# A nanobody against a bacterial cupin domain protein

The starting design is a nanobody that lays its CDR2 and neighbouring framework against a largely hydrophobic strand surface of the target, a bacterial cupin domain protein. All structures and binding effects here are inferred by computation, not observed.

Target: MPIIQGPNANVPTAEFAHWGLATFKTGMRNVTRAHFHDCDEFVFMISGVMVMRSEGVEYTLRKGDVLVTRMGDEHEILEILEDTTYFWLETELRGRKRTGHLHRGEDD

Starting nanobody: EVQLVESGGGLVQAGESLRLSCAASGSTSSILVMGWYRQPPGKQREGVAAIITEDFTVYAESVKGRFAISKANAKNTVYLQMNSLRPEDTAVYYCKVADTRSEYWGQGTQVTVSS

This is the structural model for those sequences.
Amino acid sequence: MPIIQGPNANVPTAEFAHWGLATFKTGMRNVTRAHFHDCDEFVFMISGVMVMRSEGVEYTLRKGDVLVTRMGDEHEILEILEDTTYFWLETELRGRKRTGHLHRGEDD
Amino acid sequence: EVQLVESGGGLVQAGESLRLSCAASGSTSSILVMGWYRQPPGKQREGVAAIITEDFTVYAESVKGRFAISKANAKNTVYLQMNSLRPEDTAVYYCKVADTRSEYWGQGTQVTVSS
């Protein structure tokens, strides 16, 4: 089951800080290295098909799917099966200062 | 290039409502996401709401149930209906829109809610 969602109950919320878009072309593989954030992140599939791994579980995401990764969850984009655009949203750091992709053993 | 014009801000009393508008012009055909941020006095800018489609909206917890985001696709305009306003909602409100290549920001509109 991809992930989520009904209209409002769907996305656990806190105050959020940033959102944006990301795009990737069909055939790209290992698009990101495995990483985590100091915040929660939500990936909202606008178009395309991609495979993500989060905390060791693989998800195939399609238009309308939402993947939620919690603060500290290790995740990565494994493969782009169809040209993909998604909206992403990251919650406030809540006093933490590290933004972006963090890697275990490198940013401690 | 996309230009954004916000309007609808002002001074109101607690409990009242305002509706913000943000009209996009220029190369608008590929805009995919529209939304709002705010910067309260002395605080960092924070997200308020964003809309991808009628079925995909997000809200900050502090405004959920009181604010409603909507858009008029034919006008490339996003709205923020702000109900039950509180002094804590006082901020400069910024429109943000994005396409696959760039993000665009409005100049901001002041909302002041007095007790």

Numbering runs sequentially along each chain, without an antibody scheme. The binder's Val33, Ala50, Ile52 and Val58 cover a patch formed by the target's Trp19, Phe44, Ile46, Phe87 and Leu89. Binder Tyr37 and Gly47 hydrogen-bond to the target backbone at Trp19 and Phe16, while CDR3 reaches target Leu21 and Thr23.

Each mutant is compared with the template, the best design so far. Mutated residues are always the binder's.

## CDR2 and its neighbours

What happens with arginine in place of Gly35 and tyrosine in place of Ile52? Gly35 grazes target Trp19, and Ile52 packs against target Ile46 and Phe87.

Prediction: The mutant ranks far worse and has no reliable pose. Either larger side chain could crowd the hydrophobic patch.

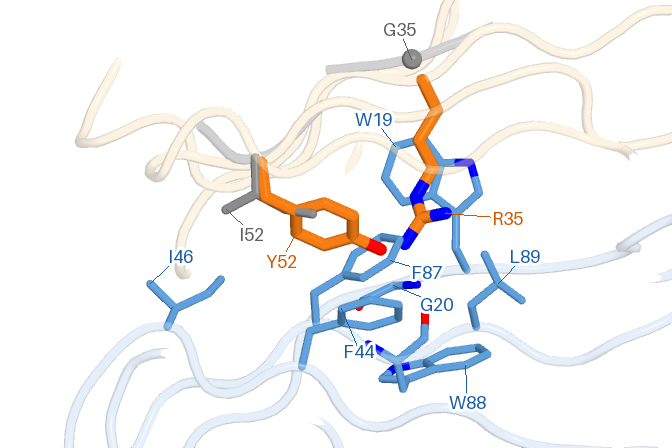
Arg35 and Tyr52 overlaid on the template's pose near target Trp19, Ile46 and Phe87, with old side chains gray, new ones orange and target residues blue. In every panel, a dashed line is a polar contact in that particular model; the text follows the consensus of the predictions, so the two can differ.

How about glycine in place of Tyr59 and valine in place of Lys96? Tyr59 brushes target Thr13 and Phe16, while Lys96 lies against target Trp19 and hydrogen-bonds to its backbone.

Prediction: This is a better predicted binder and becomes the template. Gly59 contributes little contact and Val96 nothing steady, but binder Ala50 now meets target Trp19 and binder Glu61 meets target Ala14. Removing bulk may let the surfaces settle together, though neither mutation can be credited alone.

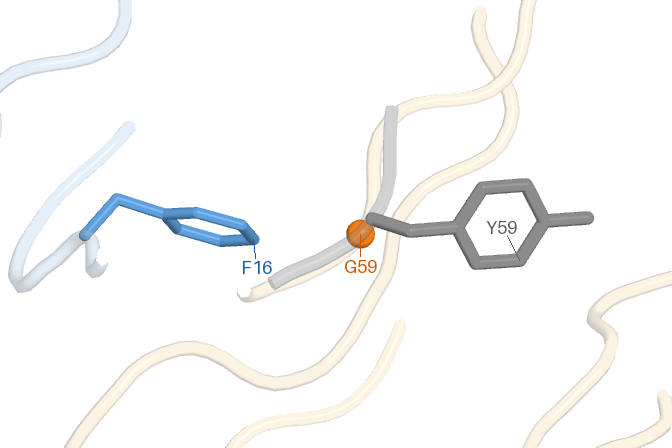
Glycine in place of Tyr59, beside target Phe16.

What follows from lysine in place of Ala50 and leucine in place of Phe56? Ala50 rests on target Trp19, and Phe56 on target Val11 and Phe44.

Prediction: The calculation strongly disfavors the pair and finds no dependable pose. A long, charged lysine probably fits badly among hydrophobic residues, and losing the ring may add to the cost.

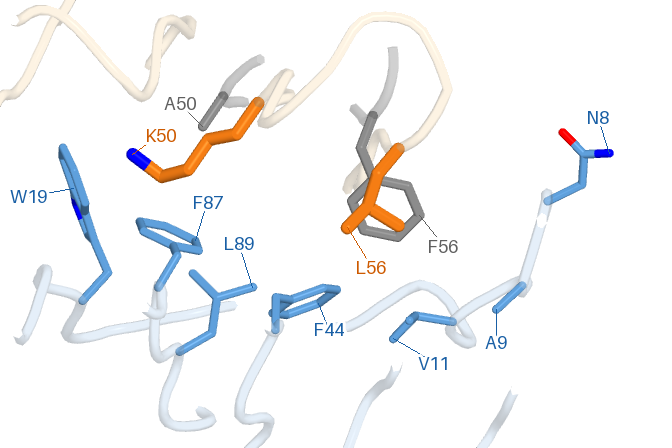
Lys50 and Leu56 with target Val11, Trp19, Phe44 and Phe87.

Does aspartate in place of Glu54 matter? Glu54 has no lasting contact with the target.

Prediction: The mutant ranks better and is the new template. Asp54 makes no steady contact either, but its neighbour Asp55 gains a salt bridge with target Lys63. The shorter side chain may act indirectly, by adjusting the loop.

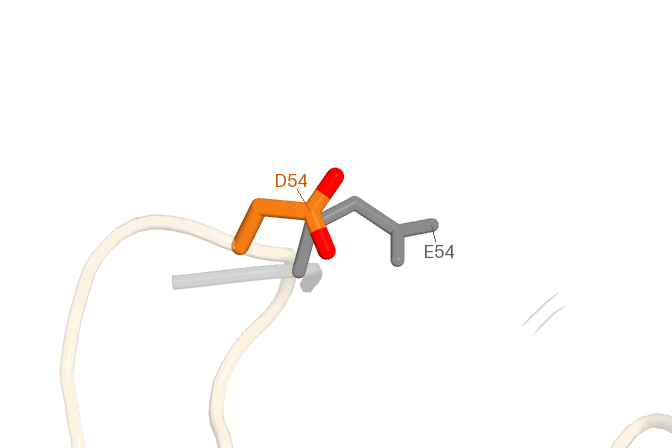
Aspartate in place of Glu54, with no target residue near enough to draw.

What about proline in place of Phe56 and aspartate in place of Gly59? Phe56 now packs against target Phe44, Met45, Gly64 and Val66, while Gly59 skims target Thr13, Ala14 and Phe16.

Prediction: A much weaker binder is expected. Pro56 only grazes the target, Asp59 stays peripheral, and the salt bridge to target Lys63 disappears. Losing the broad aromatic surface is a plausible cause.

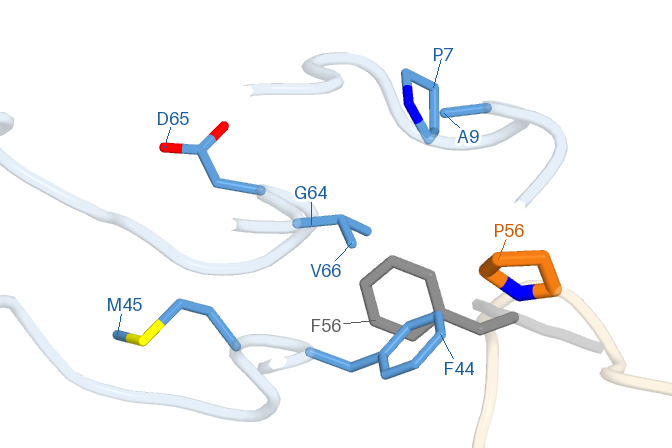
Proline in place of Phe56, near target Phe44, Met45, Gly64 and Val66.

What is the effect of isoleucine in place of Val58 and proline in place of Gly59? Val58 sits on target Phe44 and Leu89, and Gly59 has only glancing contacts.

Prediction: This is a far poorer predicted binder. Ile58 keeps Phe44 but trades Leu89 for Phe87, and Pro59 adds no packing. Binder Thr53, Asp55 and Phe56 all lose contacts, suggesting that the extra bulk or the rigid proline displaces CDR2.

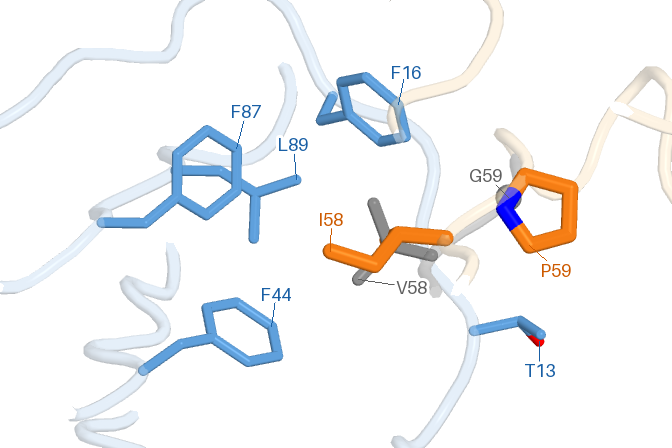
Ile58 and Pro59 with target Phe16, Phe44, Phe87 and Leu89.

## CDR3 and the strand carrying Trp19

How does the design respond to asparagine in place of Asp99 and serine in place of Thr100? Asp99 brushes target Leu21, and Thr100 packs against target Thr23.

Prediction: The mutations are predicted to impair binding. Asn99 remains marginal, and Ser100 only skims Leu21 and Thr23. Threonine's methyl group may be missed, though the lost charge could also matter.

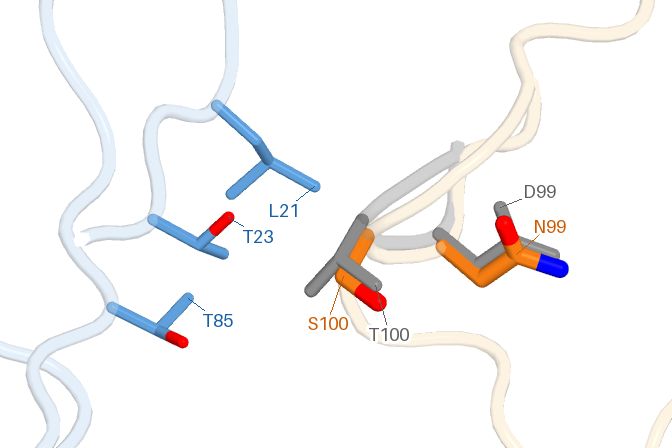
Asn99 and Ser100 near target Leu21, Thr23 and Thr85.

What happens with valine in place of Gly59 and tyrosine in place of Ala98? Gly59 lies lightly on target Thr13, Ala14 and Phe16, and Ala98 grazes target Leu21.

Prediction: A stronger binder is expected, and both mutations enter the template. Tyr98 hydrogen-bonds to target Trp19 and packs against it, Leu21 and Phe87. Binder Leu32 shifts from target Leu21 to Ile46, and binder Ile52 gains target Phe44. Val59 merely brushes Phe16, so the tyrosine is the likelier contributor, although it is not tested alone.

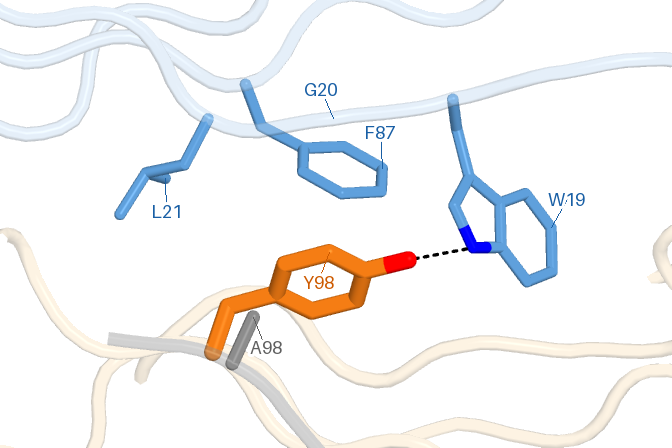
Tyrosine in place of Ala98, with target Trp19, Gly20, Leu21 and Phe87.

## The surface around Phe44 and Phe87

What about glycine in place of Asp55 and glutamine in place of Phe56? In this template Asp55 is only loosely in touch with target Lys63, while Phe56 covers target Phe44, Gly64 and Val66.

Prediction: The mutant ranks worse. Gly55 has no steady contact, and Gln56 only skims the ring's former partners. A polar, flexible side chain probably covers this surface less well.

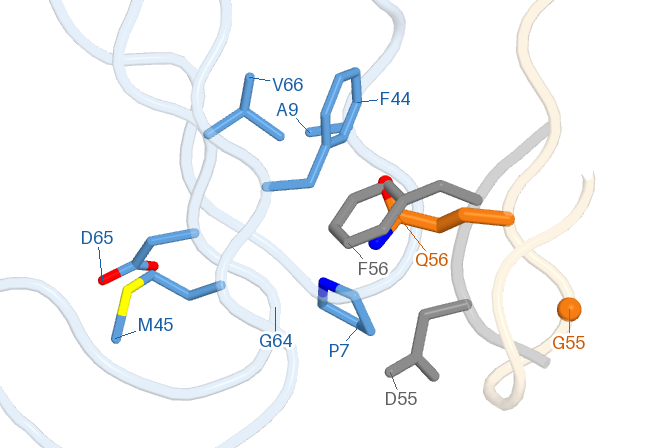
Gly55 and Gln56 near target Phe44, Gly64 and Val66.

What comes of serine in place of Ile52 and histidine in place of Asp99? Ile52 packs against target Phe44, Ile46 and Phe87, while Asp99 sits at the edge of target Leu21.

Prediction: Binding is predicted to be greatly impaired, and no trustworthy pose emerges. Small, polar serine would leave the hydrophobic centre unfilled, though histidine may share the blame.

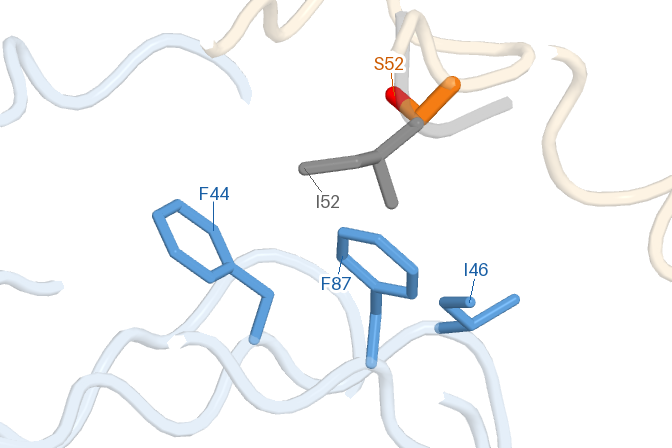
Serine in place of Ile52, facing target Phe44, Ile46 and Phe87.

And leucine alone in place of Ile52, against those same target residues?

Prediction: The calculation disfavors it. Leu52 keeps Phe87 but lets go of Phe44 and Ile46, and binder Thr53 and Phe56 also lose packing. Leucine matches isoleucine in size and hydrophobicity, so the position of the branch seems to matter.

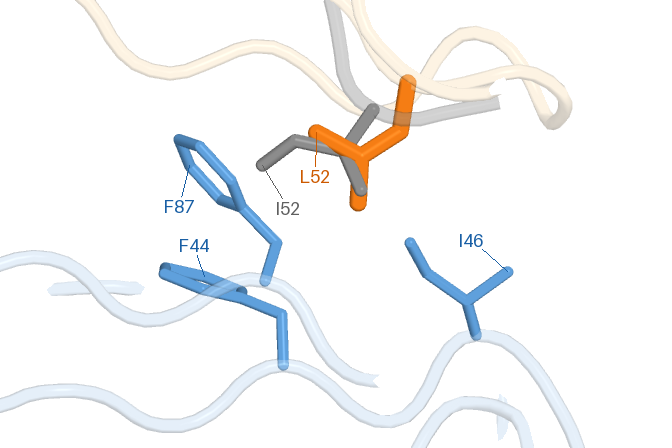
Leucine in place of Ile52, with target Phe44, Ile46 and Phe87.

What does tyrosine in place of Ala50 do? The alanine's methyl group rests on target Trp19.

Prediction: The mutant ranks far worse. Tyr50 reaches target Phe87 and Leu89, but binder Tyr37 loses its hydrogen bond to the Trp19 backbone and binder Ala60 leaves target Phe16. The ring probably wedges the framework away.

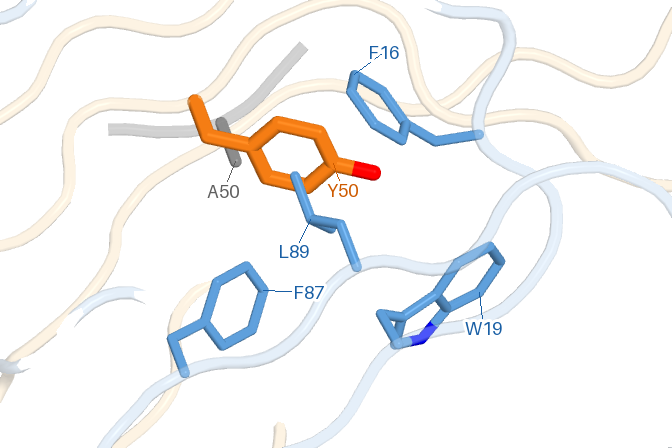
Tyrosine in place of Ala50, among target Phe16, Trp19, Phe87 and Leu89.

How about leucine in place of Val33 and tyrosine in place of Thr57? Val33 packs against target Phe87, and Thr57 brushes target Asn8.

Prediction: A much weaker binder is expected, with no pose firm enough to interpret. Crowding near Phe87 is possible, but either mutation could be responsible.

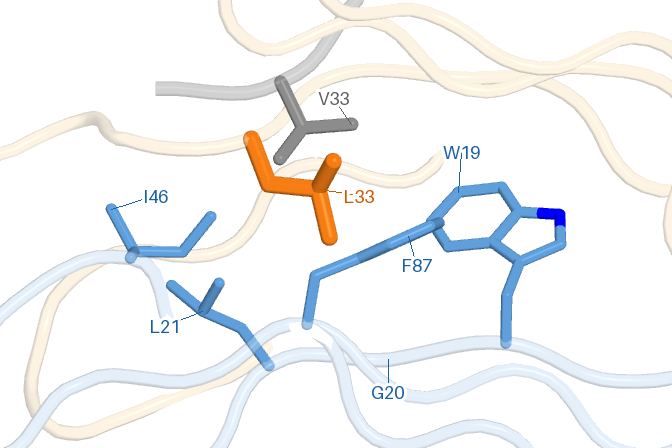
Leucine in place of Val33, near target Trp19, Leu21 and Phe87.

What follows from glycine in place of Ala50, which lies against target Trp19?

Prediction: This is a poorer predicted binder. Gly50 hardly reaches Trp19, binder Ile52 loses target Phe44, and binder Glu46 approaches the like-charged target Glu92. Together with the lysine and tyrosine mutants, this suggests a space suited to a methyl group.

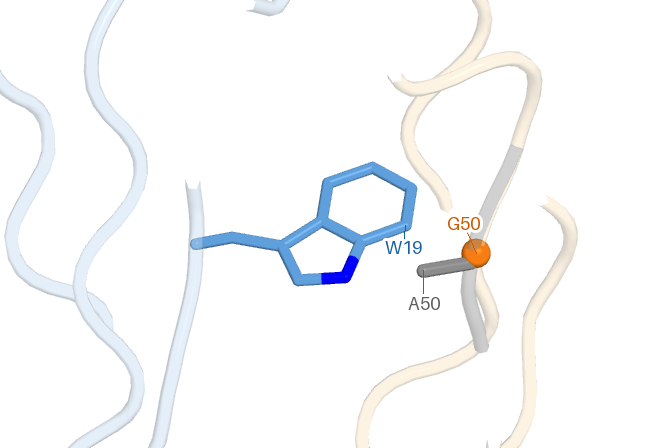
Glycine in place of Ala50, beside target Trp19.

## The flanks of the central patch

What is the effect of phenylalanine in place of Thr53 and leucine in place of Tyr98? Thr53 packs against target Ile46, while Tyr98 hydrogen-bonds to target Trp19 and lies against it, Leu21 and Phe87.

Prediction: The pair is disfavored by the calculation. Phe53 only grazes Ile46 and Lys63. Leu98 packs against Gly20, Leu21 and Phe87 but loses Trp19 and cannot form tyrosine's side-chain hydrogen bond. Either loss could explain the decline.

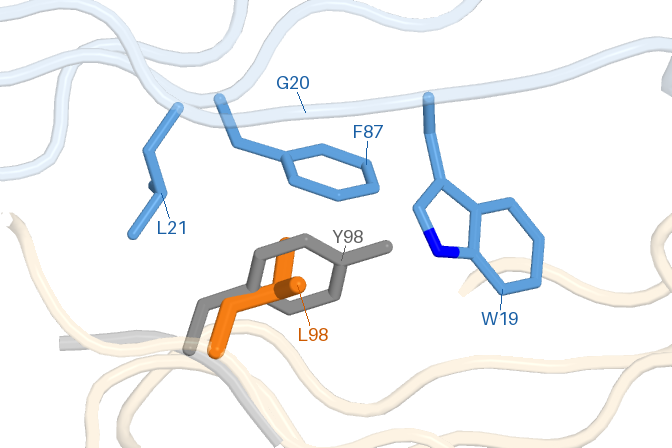
Leucine in place of Tyr98, with target Trp19, Gly20, Leu21 and Phe87.

What happens with alanine in place of Thr57, which lightly touches target Asn8?

Prediction: The mutant ranks worse. Ala57 has no steady contact, yet binder Val59 and Glu61 gain backbone hydrogen bonds to target Thr13. The contacts do not explain this result.

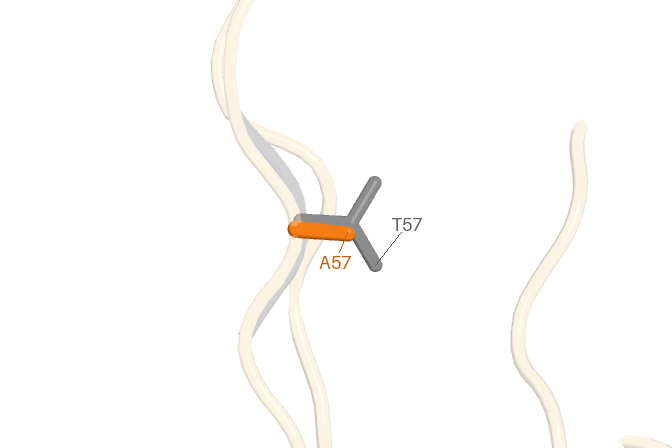
Alanine in place of Thr57, with no target residue close enough to show.

## The whole interface

The best design carries Asp54, Val59, Val96 and Tyr98. It ranks far better than the start, and its interface is modelled with confidence.

Final nanobody: EVQLVESGGGLVQAGESLRLSCAASGSTSSILVMGWYRQPPGKQREGVAAIITDDFTVVAESVKGRFAISKANAKNTVYLQMNSLRPEDTAVYYCVVYDTRSEYWGQGTQVTVSS

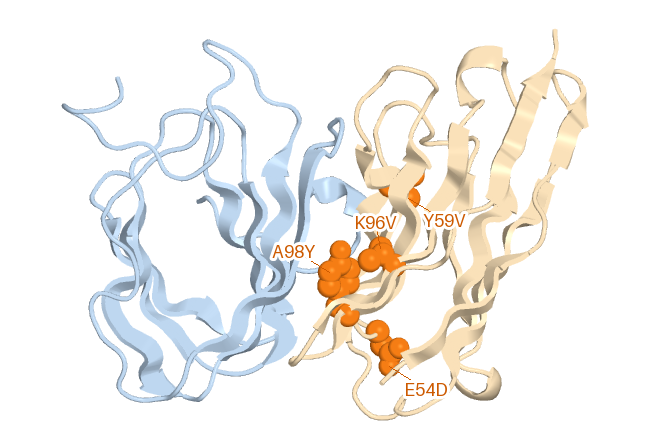
The final complex, with the target pale blue, the binder pale orange and side chains that differ from the start as orange spheres.

The predictions favor closely fitted hydrophobic cover for the target's Trp19, Phe44, Ile46 and Phe87. On the binder, the clearest preferences are alanine at 50 and isoleucine at 52. Paired mutations also point to an aromatic ring at 56, valine at 33 and 58, and a tyrosine at 98 that both packs and hydrogen-bonds. Binder Tyr37, Gly47, Glu61 and Ser62 supply hydrogen bonds along the target's stretch from Ala14 to Trp19, although none is tested by mutation. At the margins, the calculations prefer aspartate at 54, threonine at 57 and, less certainly, threonine at 100.

The predictions argue against bulk or charge in the tight centre, against stripping away side chains that cover it, and against mutants with proline at 56 or 59.